The target, a tail assembly chaperone from Variovorax: MPKTKLGRPPESFDHTVKFIGLDGREDEIKVKFRYRTREEYAEFMDELFSAKKSEGAVAAGAEIKAAAKEGIDRDVEHIEGALLGWDFEDALDRVSIRLLANEVPAAIAAITDDYRVAITEGRVKN

The starting design, a 67-residue minibinder: MKTAKEYIEELIQAKNLDEVLEIVAEVRKEIKKDPEFKKEFKELFKLFKPKMGFFMYNFIKYLVFKN

Backbone model:
């Protein structure tokens, strides 16, 4: 008899995310991911793509600072939707998430990719 | 015929995942038939990374260039 019970998904699951730190060495962070079903994750992705976009930003010649801010804000929204906790000393809040996204983009890339893989490939255990 | 820049602008402005996937399918067709388009798309797409953010950039890059 399988141990898996239908209709009772977890609210969250723990995961260790590995990334290359600013010193070029492997670092890691323990996070608590918000559980989403495949359908809920598809809705989450739709919301991320529907986020407000700057008008007229059509070329690489656009103001570099404005473009970077927009990209950071997209990554912040992603992390806010994906994480319920982390083991950085800082509290998990928008200010600290933005600091991470701005200062350590490798961590953002690793966290968001690990979340996608965990949900879409069905490997929510770590 | 759309240019690489026009495709990238459509990807940035896409309103949902379905639109992203439709645009990616068109880009993949152009890449397969035109090596110069592939080269141009690769180079130009990198310039839009700051605006897209790291997830969106890497996700679309994966979709376009996966086998």
């Amino acid at each position: 008899m399988p141990k898996t019970k239908l209709g009772r998904p977890p609210e969250s699951f723990d995961h260790t995310v590995k990334f290359i730190g600013l010193d070029g060495r492997e670092d890691e962070i323990k996070v608590k991911f918000r559980y989403r079903t495949r359908e809920e994750y598809a809705e989450f992705m739709d919301e991320l793509f529907s986020a407000k976009k700057s008008e007229g930003a059509v070329a690489a010649g656009a103001e570099i600072k404005a473009a970077a801010k927009e990209g950071i804000d997209r990554d912040v929204e992603h992390i806010e939707g994906a994480l319920l906790g982390w083991d950085f000393e800082d509290a998990l809040d928008r200010v600290s998430i933005r600091l991470l996204a701005n200062e350590v983009p490798a961590a953002i890339a690793a966290i968001t990719d690990d979340y996608r893989v965990a949900i879409t490939e069905g490997r929510v255990k770590n | 015929m759309k240019t690489a820049k026009e495709y990238i602008e459509e990807l940035i402005q896409a309103k949902n995942l379905d639109e992203v996937l439709e645009i990616v399918a068109e880009v993949r067709k152009e890449i397969k038939k035109d090596p110069e388009f592939k080269k141009e798309f690769k180079e130009l797409f990198k310039l839009f990374k700051p605006k897209m953010g790291f997830f969106m950039y890497n996700f679309i890059k994966y979709l376009v260039f996966k086998n």

The site is mostly helical. Binder helix 4 lies against target M45 and F49, and its backbone hydrogen-bonds to target D75. Helix 3 meets target A67 to R74, while the end of helix 1 reaches the target loop at K53. All structures and outcomes here are computed predictions; none comes from experiment.

## Variant 1

Is E10→L + Q13→K + K51→A + F55→W a gain-of-affinity combination? No, predicted affinity falls, so the start remains the working design. Alanine gives up K51's salt bridge to target E70, and tryptophan may crowd target M45, H78 and T112. No reliable pose emerges to separate these possibilities.

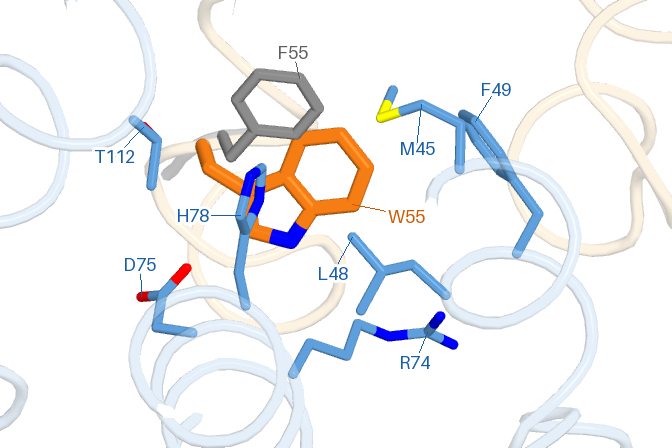
F55→W near target M45, H78 and T112, with the old side chain gray, the new orange and target residues blue. The close-ups each come from a single predicted structure, whose polar contacts are dashed; the text counts only contacts that most of the models share.

## Variant 2

Can the F54→L variant out-bind the working design? Yes, it is predicted to, and the edit is kept. At the start of helix 4, leucine retains the backbone hydrogen bond to target D75 and the contact with P105, while trading A109 for I108. A smaller, branched side chain may fit this nonpolar patch better.

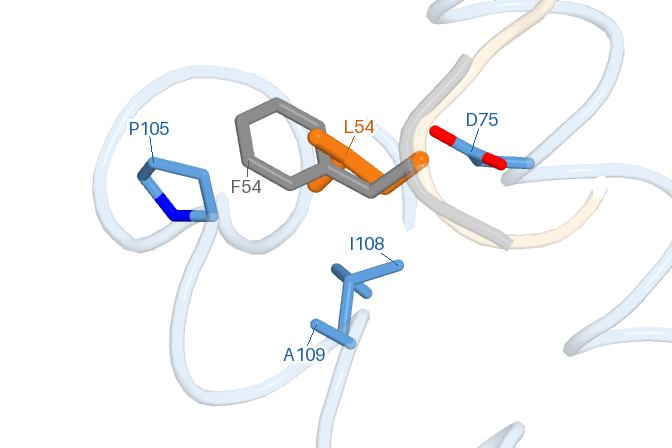
F54→L beside target D75, P105, I108 and A109.

## Variant 3

Does P50→E + M56→K help or hurt? It hurts predicted binding badly, leaving no dependable pose. In the working design, P50 touches target A68, and M56 lies against target F49 and R74. Lysine would bring a positive charge beside that arginine, a plausible penalty, though either edit could be responsible.

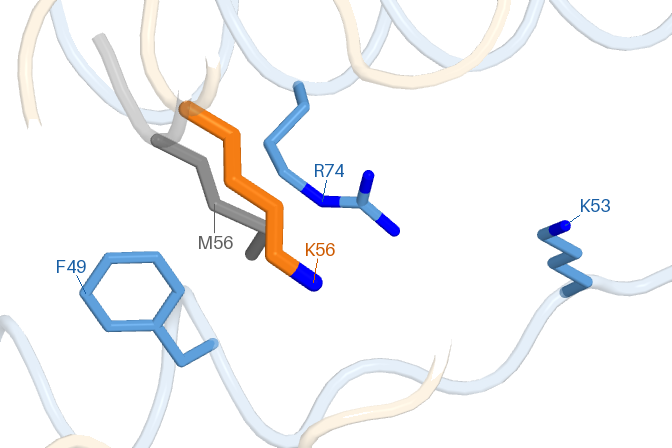
M56→K with target F49, K53 and R74.

## Variant 4

How does K51→F + F55→Y change affinity for the target? It is expected to lower it sharply, and the binder's placement becomes uncertain. Phenylalanine cannot replace K51's side-chain hydrogen bonds to target S54 and G56, and tyrosine may push a hydroxyl into the packing around target M45.

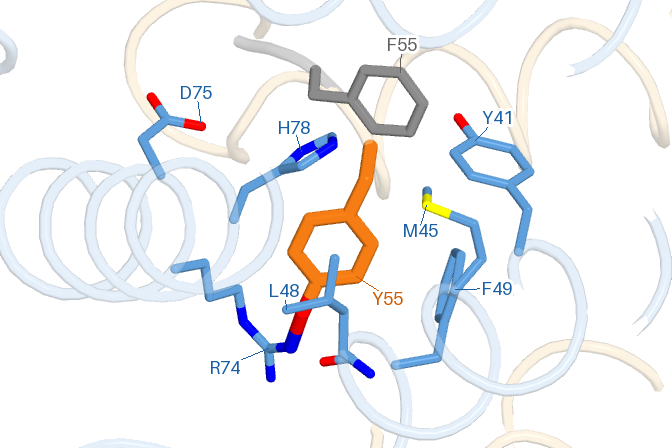
F55→Y among target M45, D75 and H78.

## Variant 5

Is L54→P a gain-of-affinity edit? No, modelled affinity drops steeply, with no trustworthy pose. Proline lacks an amide hydrogen, so it probably breaks the backbone bond to target D75 that both phenylalanine and leucine make.

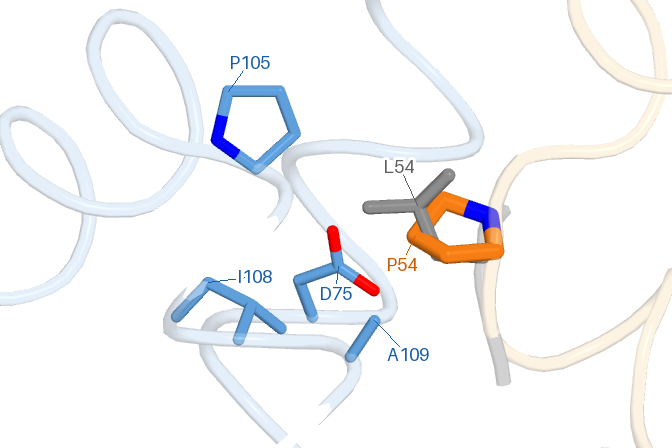
L54→P near target D75, P105 and I108.

## Variant 6

Can N16→M + L17→F out-bind the working design? No, it is predicted to fall far short. Binder N16 rests on target D46, which also hydrogen-bonds to the backbone of L17 at the start of helix 2. Larger side chains may disrupt this close approach, but no reliable pose shows how.

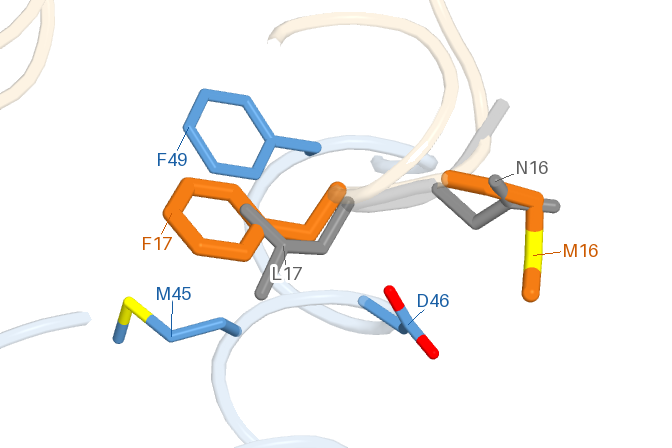
N16→M + L17→F beside target M45, D46 and F49.

## Variant 7

Does F55→A + Y62→W help or hurt? It helps predicted binding, and both helix 4 edits join the working design. Alanine gives up target M45 and R116 but keeps H78, T112 and the backbone bond to D75. W62 reaches target R116, whereas Y62 has no consistent partner. Binder L11 and K15 also gain backbone bonds to target K52 and S50. Less bulk at 55 may let the binder settle, or the indole may pack well on arginine; neither edit is tested alone.

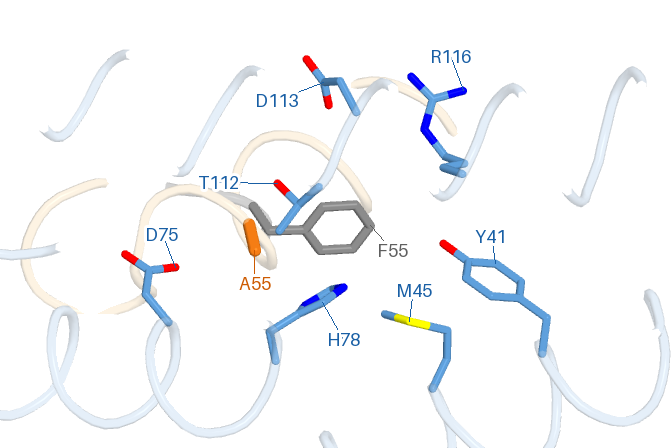
F55→A with target M45, D75, H78, T112 and R116.

## Variant 8

How does A14→Q + P50→V + A55→H + N58→K change affinity? Computed affinity falls greatly, and no clear pose remains. Binder P50 and N58 only graze the target, while A14 and A55 make backbone bonds to target K52 and D75. Histidine might fit poorly beside target H78, but the cause is unresolved.

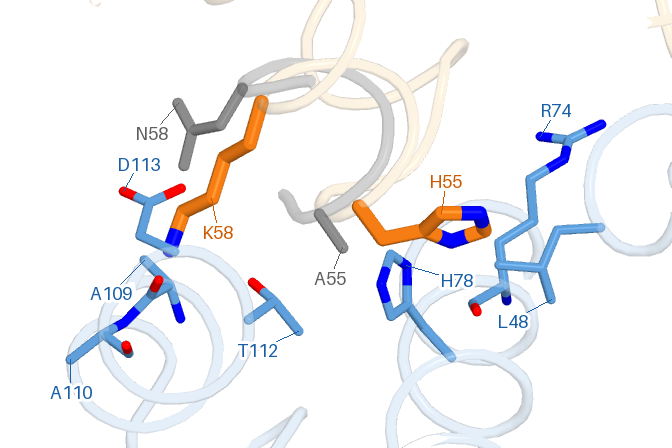
A55→H + N58→K, laid onto the earlier pose, near target H78, A109, T112 and D113.

## Variant 9

Does F59→M bring a gain in affinity? No, it brings a large predicted loss. Methionine in this helix 4 position still meets target M45 and F49 but loses Y41, and binder M56 loses target L48. A broad, rigid ring seems to fill this hydrophobic patch better than a flexible chain.

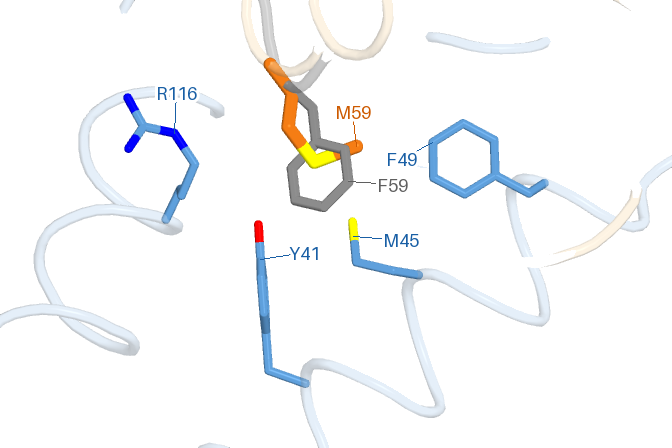
F59→M against target Y41, M45, F49 and R116.

## Variant 10

Can K15→R out-bind the working design? No, the prediction is a tie, so K15 stays. Arginine preserves this loop residue's charge and its backbone bond to target S50. An added contact with target K53 brings no evident benefit.

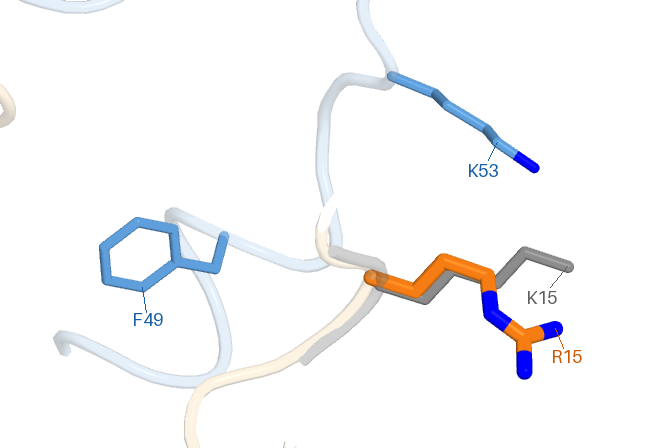
K15→R near target F49 and K53.

## Variant 11

Does L11→Q + A14→V + L17→V + F59→Y help or hurt? It hurts modelled binding severely. Backbone bonds to target K52 and S50 disappear, as does the salt bridge to E70, although new bonds form to K53, G56 and R74. V17 trades target A42 for M45, and Y59 trades target Y41 for R116. Losing Y41 echoes F59→M, but the rearranged loop contacts could matter as much.

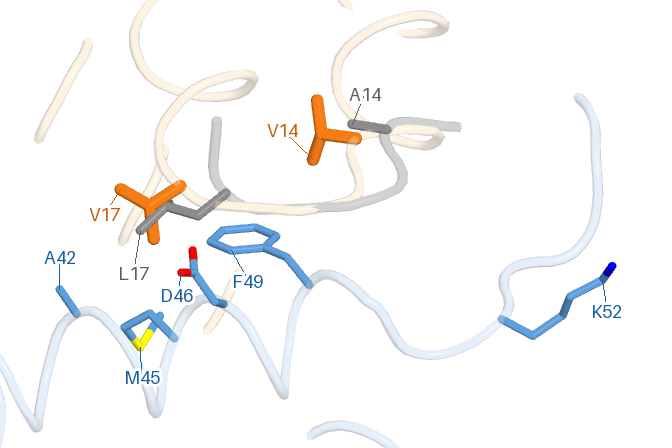
A14→V + L17→V with target A42, M45, D46, F49 and K52.

## Variant 12

How does M56→F change affinity? It is predicted to lower it. The ring keeps target L48, F49 and R74 and exchanges K52 for M45. Meanwhile, binder F59 loses target Y41, and L11 loses its bond to target K52. The stiffer side chain may displace neighbours that methionine accommodates.

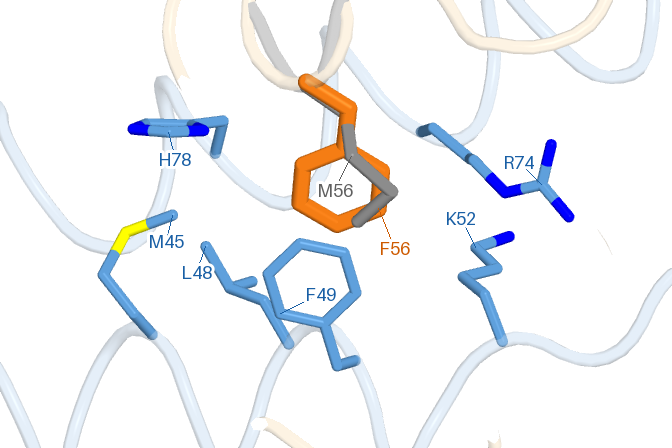
M56→F among target M45, L48, F49, K52 and R74.

## Variant 13

Is P50→W + G53→L + M56→A + W62→G a gain-of-affinity combination? No, expected affinity plunges, and the binder has no settled placement. The edits add bulk where it skims target G71 and D75, and remove side chains that cover target F49, R74 and R116. Both crowding and lost packing could contribute.

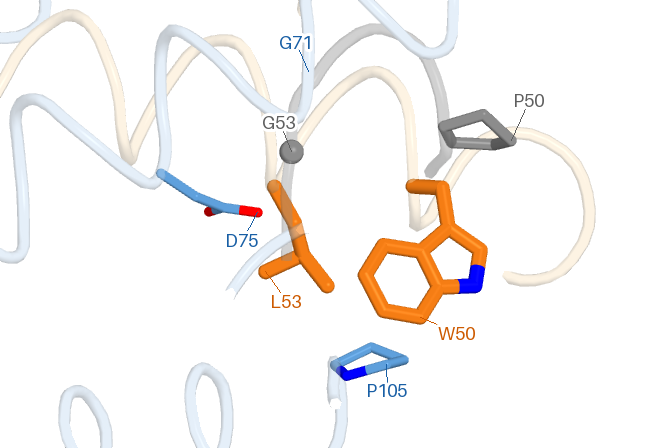
P50→W + G53→L, laid onto the earlier pose, near target G71, D75 and P105.

## Variant 14

Can K51→Y + M52→D + G53→Y + M56→G out-bind the working design? No, its computed binding is far weaker. The binder shifts, and Y53 gains contacts with target F49, R74, D75 and H78, while position 52 remains marginal. However, Y51 swaps lysine's polar network for contact with target A68, and G56 merely brushes target F49. These losses apparently outweigh the gains.

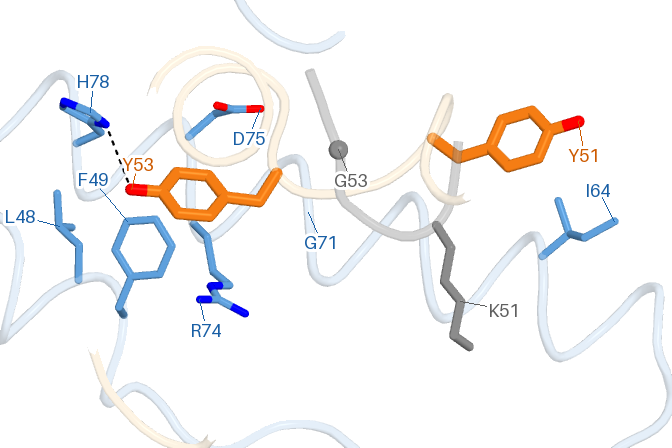
K51→Y + G53→Y near target F49, R74, D75 and H78, with the old binder laid onto the new pose.

## Variant 15

Does P50→M + I60→A help or hurt? Neither: predicted binding is about the same, and the edits are not kept. M50 reaches target I64 and sits more fully on A67, while A60 loses target F49. Backbone bonds around the target loop also rearrange, so gains and losses may cancel.

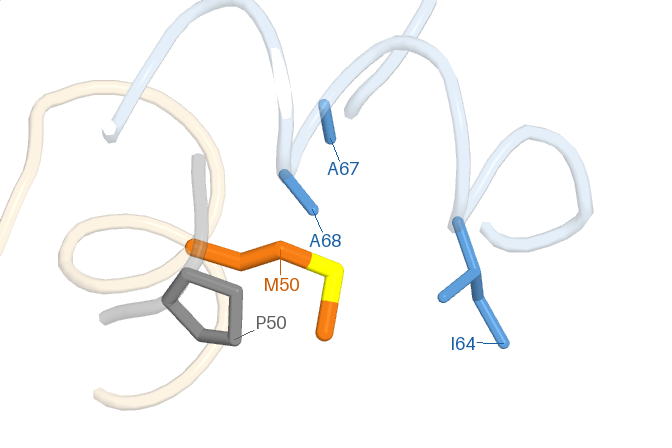
P50→M beside target I64, A67 and A68.

## Variant 16

How does K51→A alone change affinity? It lowers predicted affinity. Alanine in helix 3 touches target V58 and A67 and makes backbone bonds to G71 and R74. It forfeits lysine's bonds to target S54 and A57 and the salt bridge to E70, which likely explains the decline. Binder M56 also loses target K52 and R74.

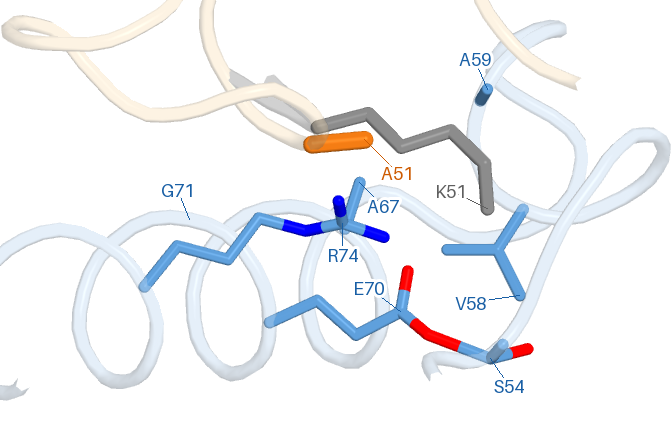
K51→A with target S54, V58, A67, E70 and R74.

## Variant 17

Is I12→Y + K15→R + N16→S + K51→A a gain-of-affinity combination? Yes, predicted affinity improves greatly, and all four edits are kept. Like isoleucine, Y12 in helix 1 touches target V58, but it also lies against K53 and hydrogen-bonds to E70 and the S54 backbone. R15 runs along target S50, A51 and K52, while S16 stays peripheral. Binder A51 keeps target A67 and R74.

Alone, K15→R ties and K51→A loses. Tyrosine may therefore be taking over lysine's polar partners, with alanine making room, although this variant cannot assign the credit.

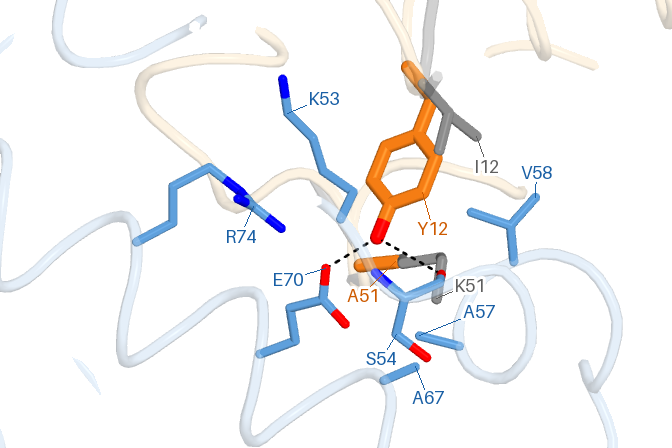
I12→Y + K51→A around target K53, S54, V58, A67 and E70.

## Variant 18

Can Y12→N out-bind the working design? No, it is predicted to fall short, so Y12 stays. Asparagine makes only a backbone bond to target K52, losing the packing on K53 and V58 and the bonds to S54 and E70. Binder R15 also loses packing against target S50 and A51. This isolates a contribution from tyrosine, probably because its ring carries a hydroxyl farther than asparagine can reach.

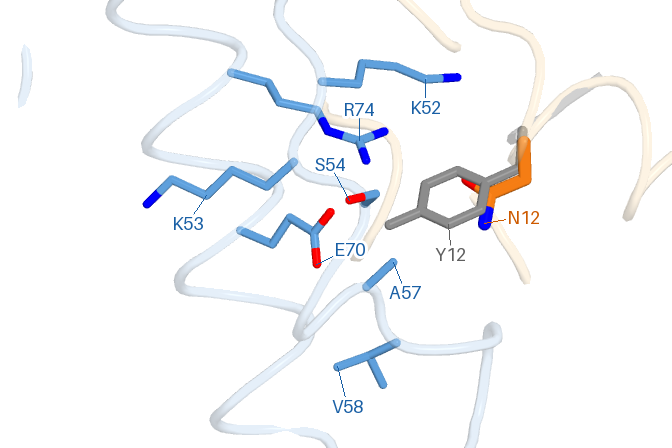
Y12→N near target K52, K53, S54, V58 and E70.

## What the target wants

The best design is variant 17, predicted to bind far better than the start. It carries I12→Y + K15→R + N16→S + K51→A + F54→L + F55→A + Y62→W.

Its sequence: MKTAKEYIEELYQARSLDEVLEIVAEVRKEIKKDPEFKKEFKELFKLFKPAMGLAMYNFIKWLVFKN

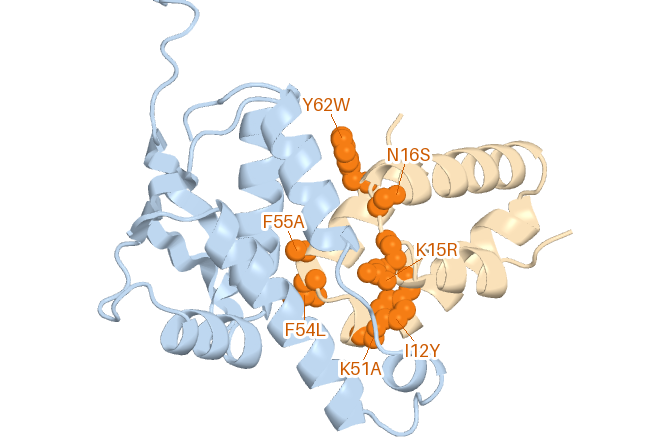
The final complex, with the target pale blue, the binder pale orange and side chains changed from the start as orange spheres.

The predictions favor a hydrophobic helix 4, with flexible methionine at 56 against target F49 and R74, and phenylalanine at 59 against target Y41, M45 and F49. They favor backbone bonds from positions 54 and 55 to target D75, with leucine at 54, and alanine at 55 paired with tryptophan at 62.

Target S54 and E70 appear to want a long side chain with a polar tip: lysine at binder 51 or, in the best combination, tyrosine at 12 with alanine at 51. Binder A14 and R15 hold the target loop, and L17 holds target D46.

The predictions argue against proline at 54, phenylalanine at 56, methionine at 59, asparagine at 12, enlarging 16 and 17 together, and removing K51 without replacing its polar contacts.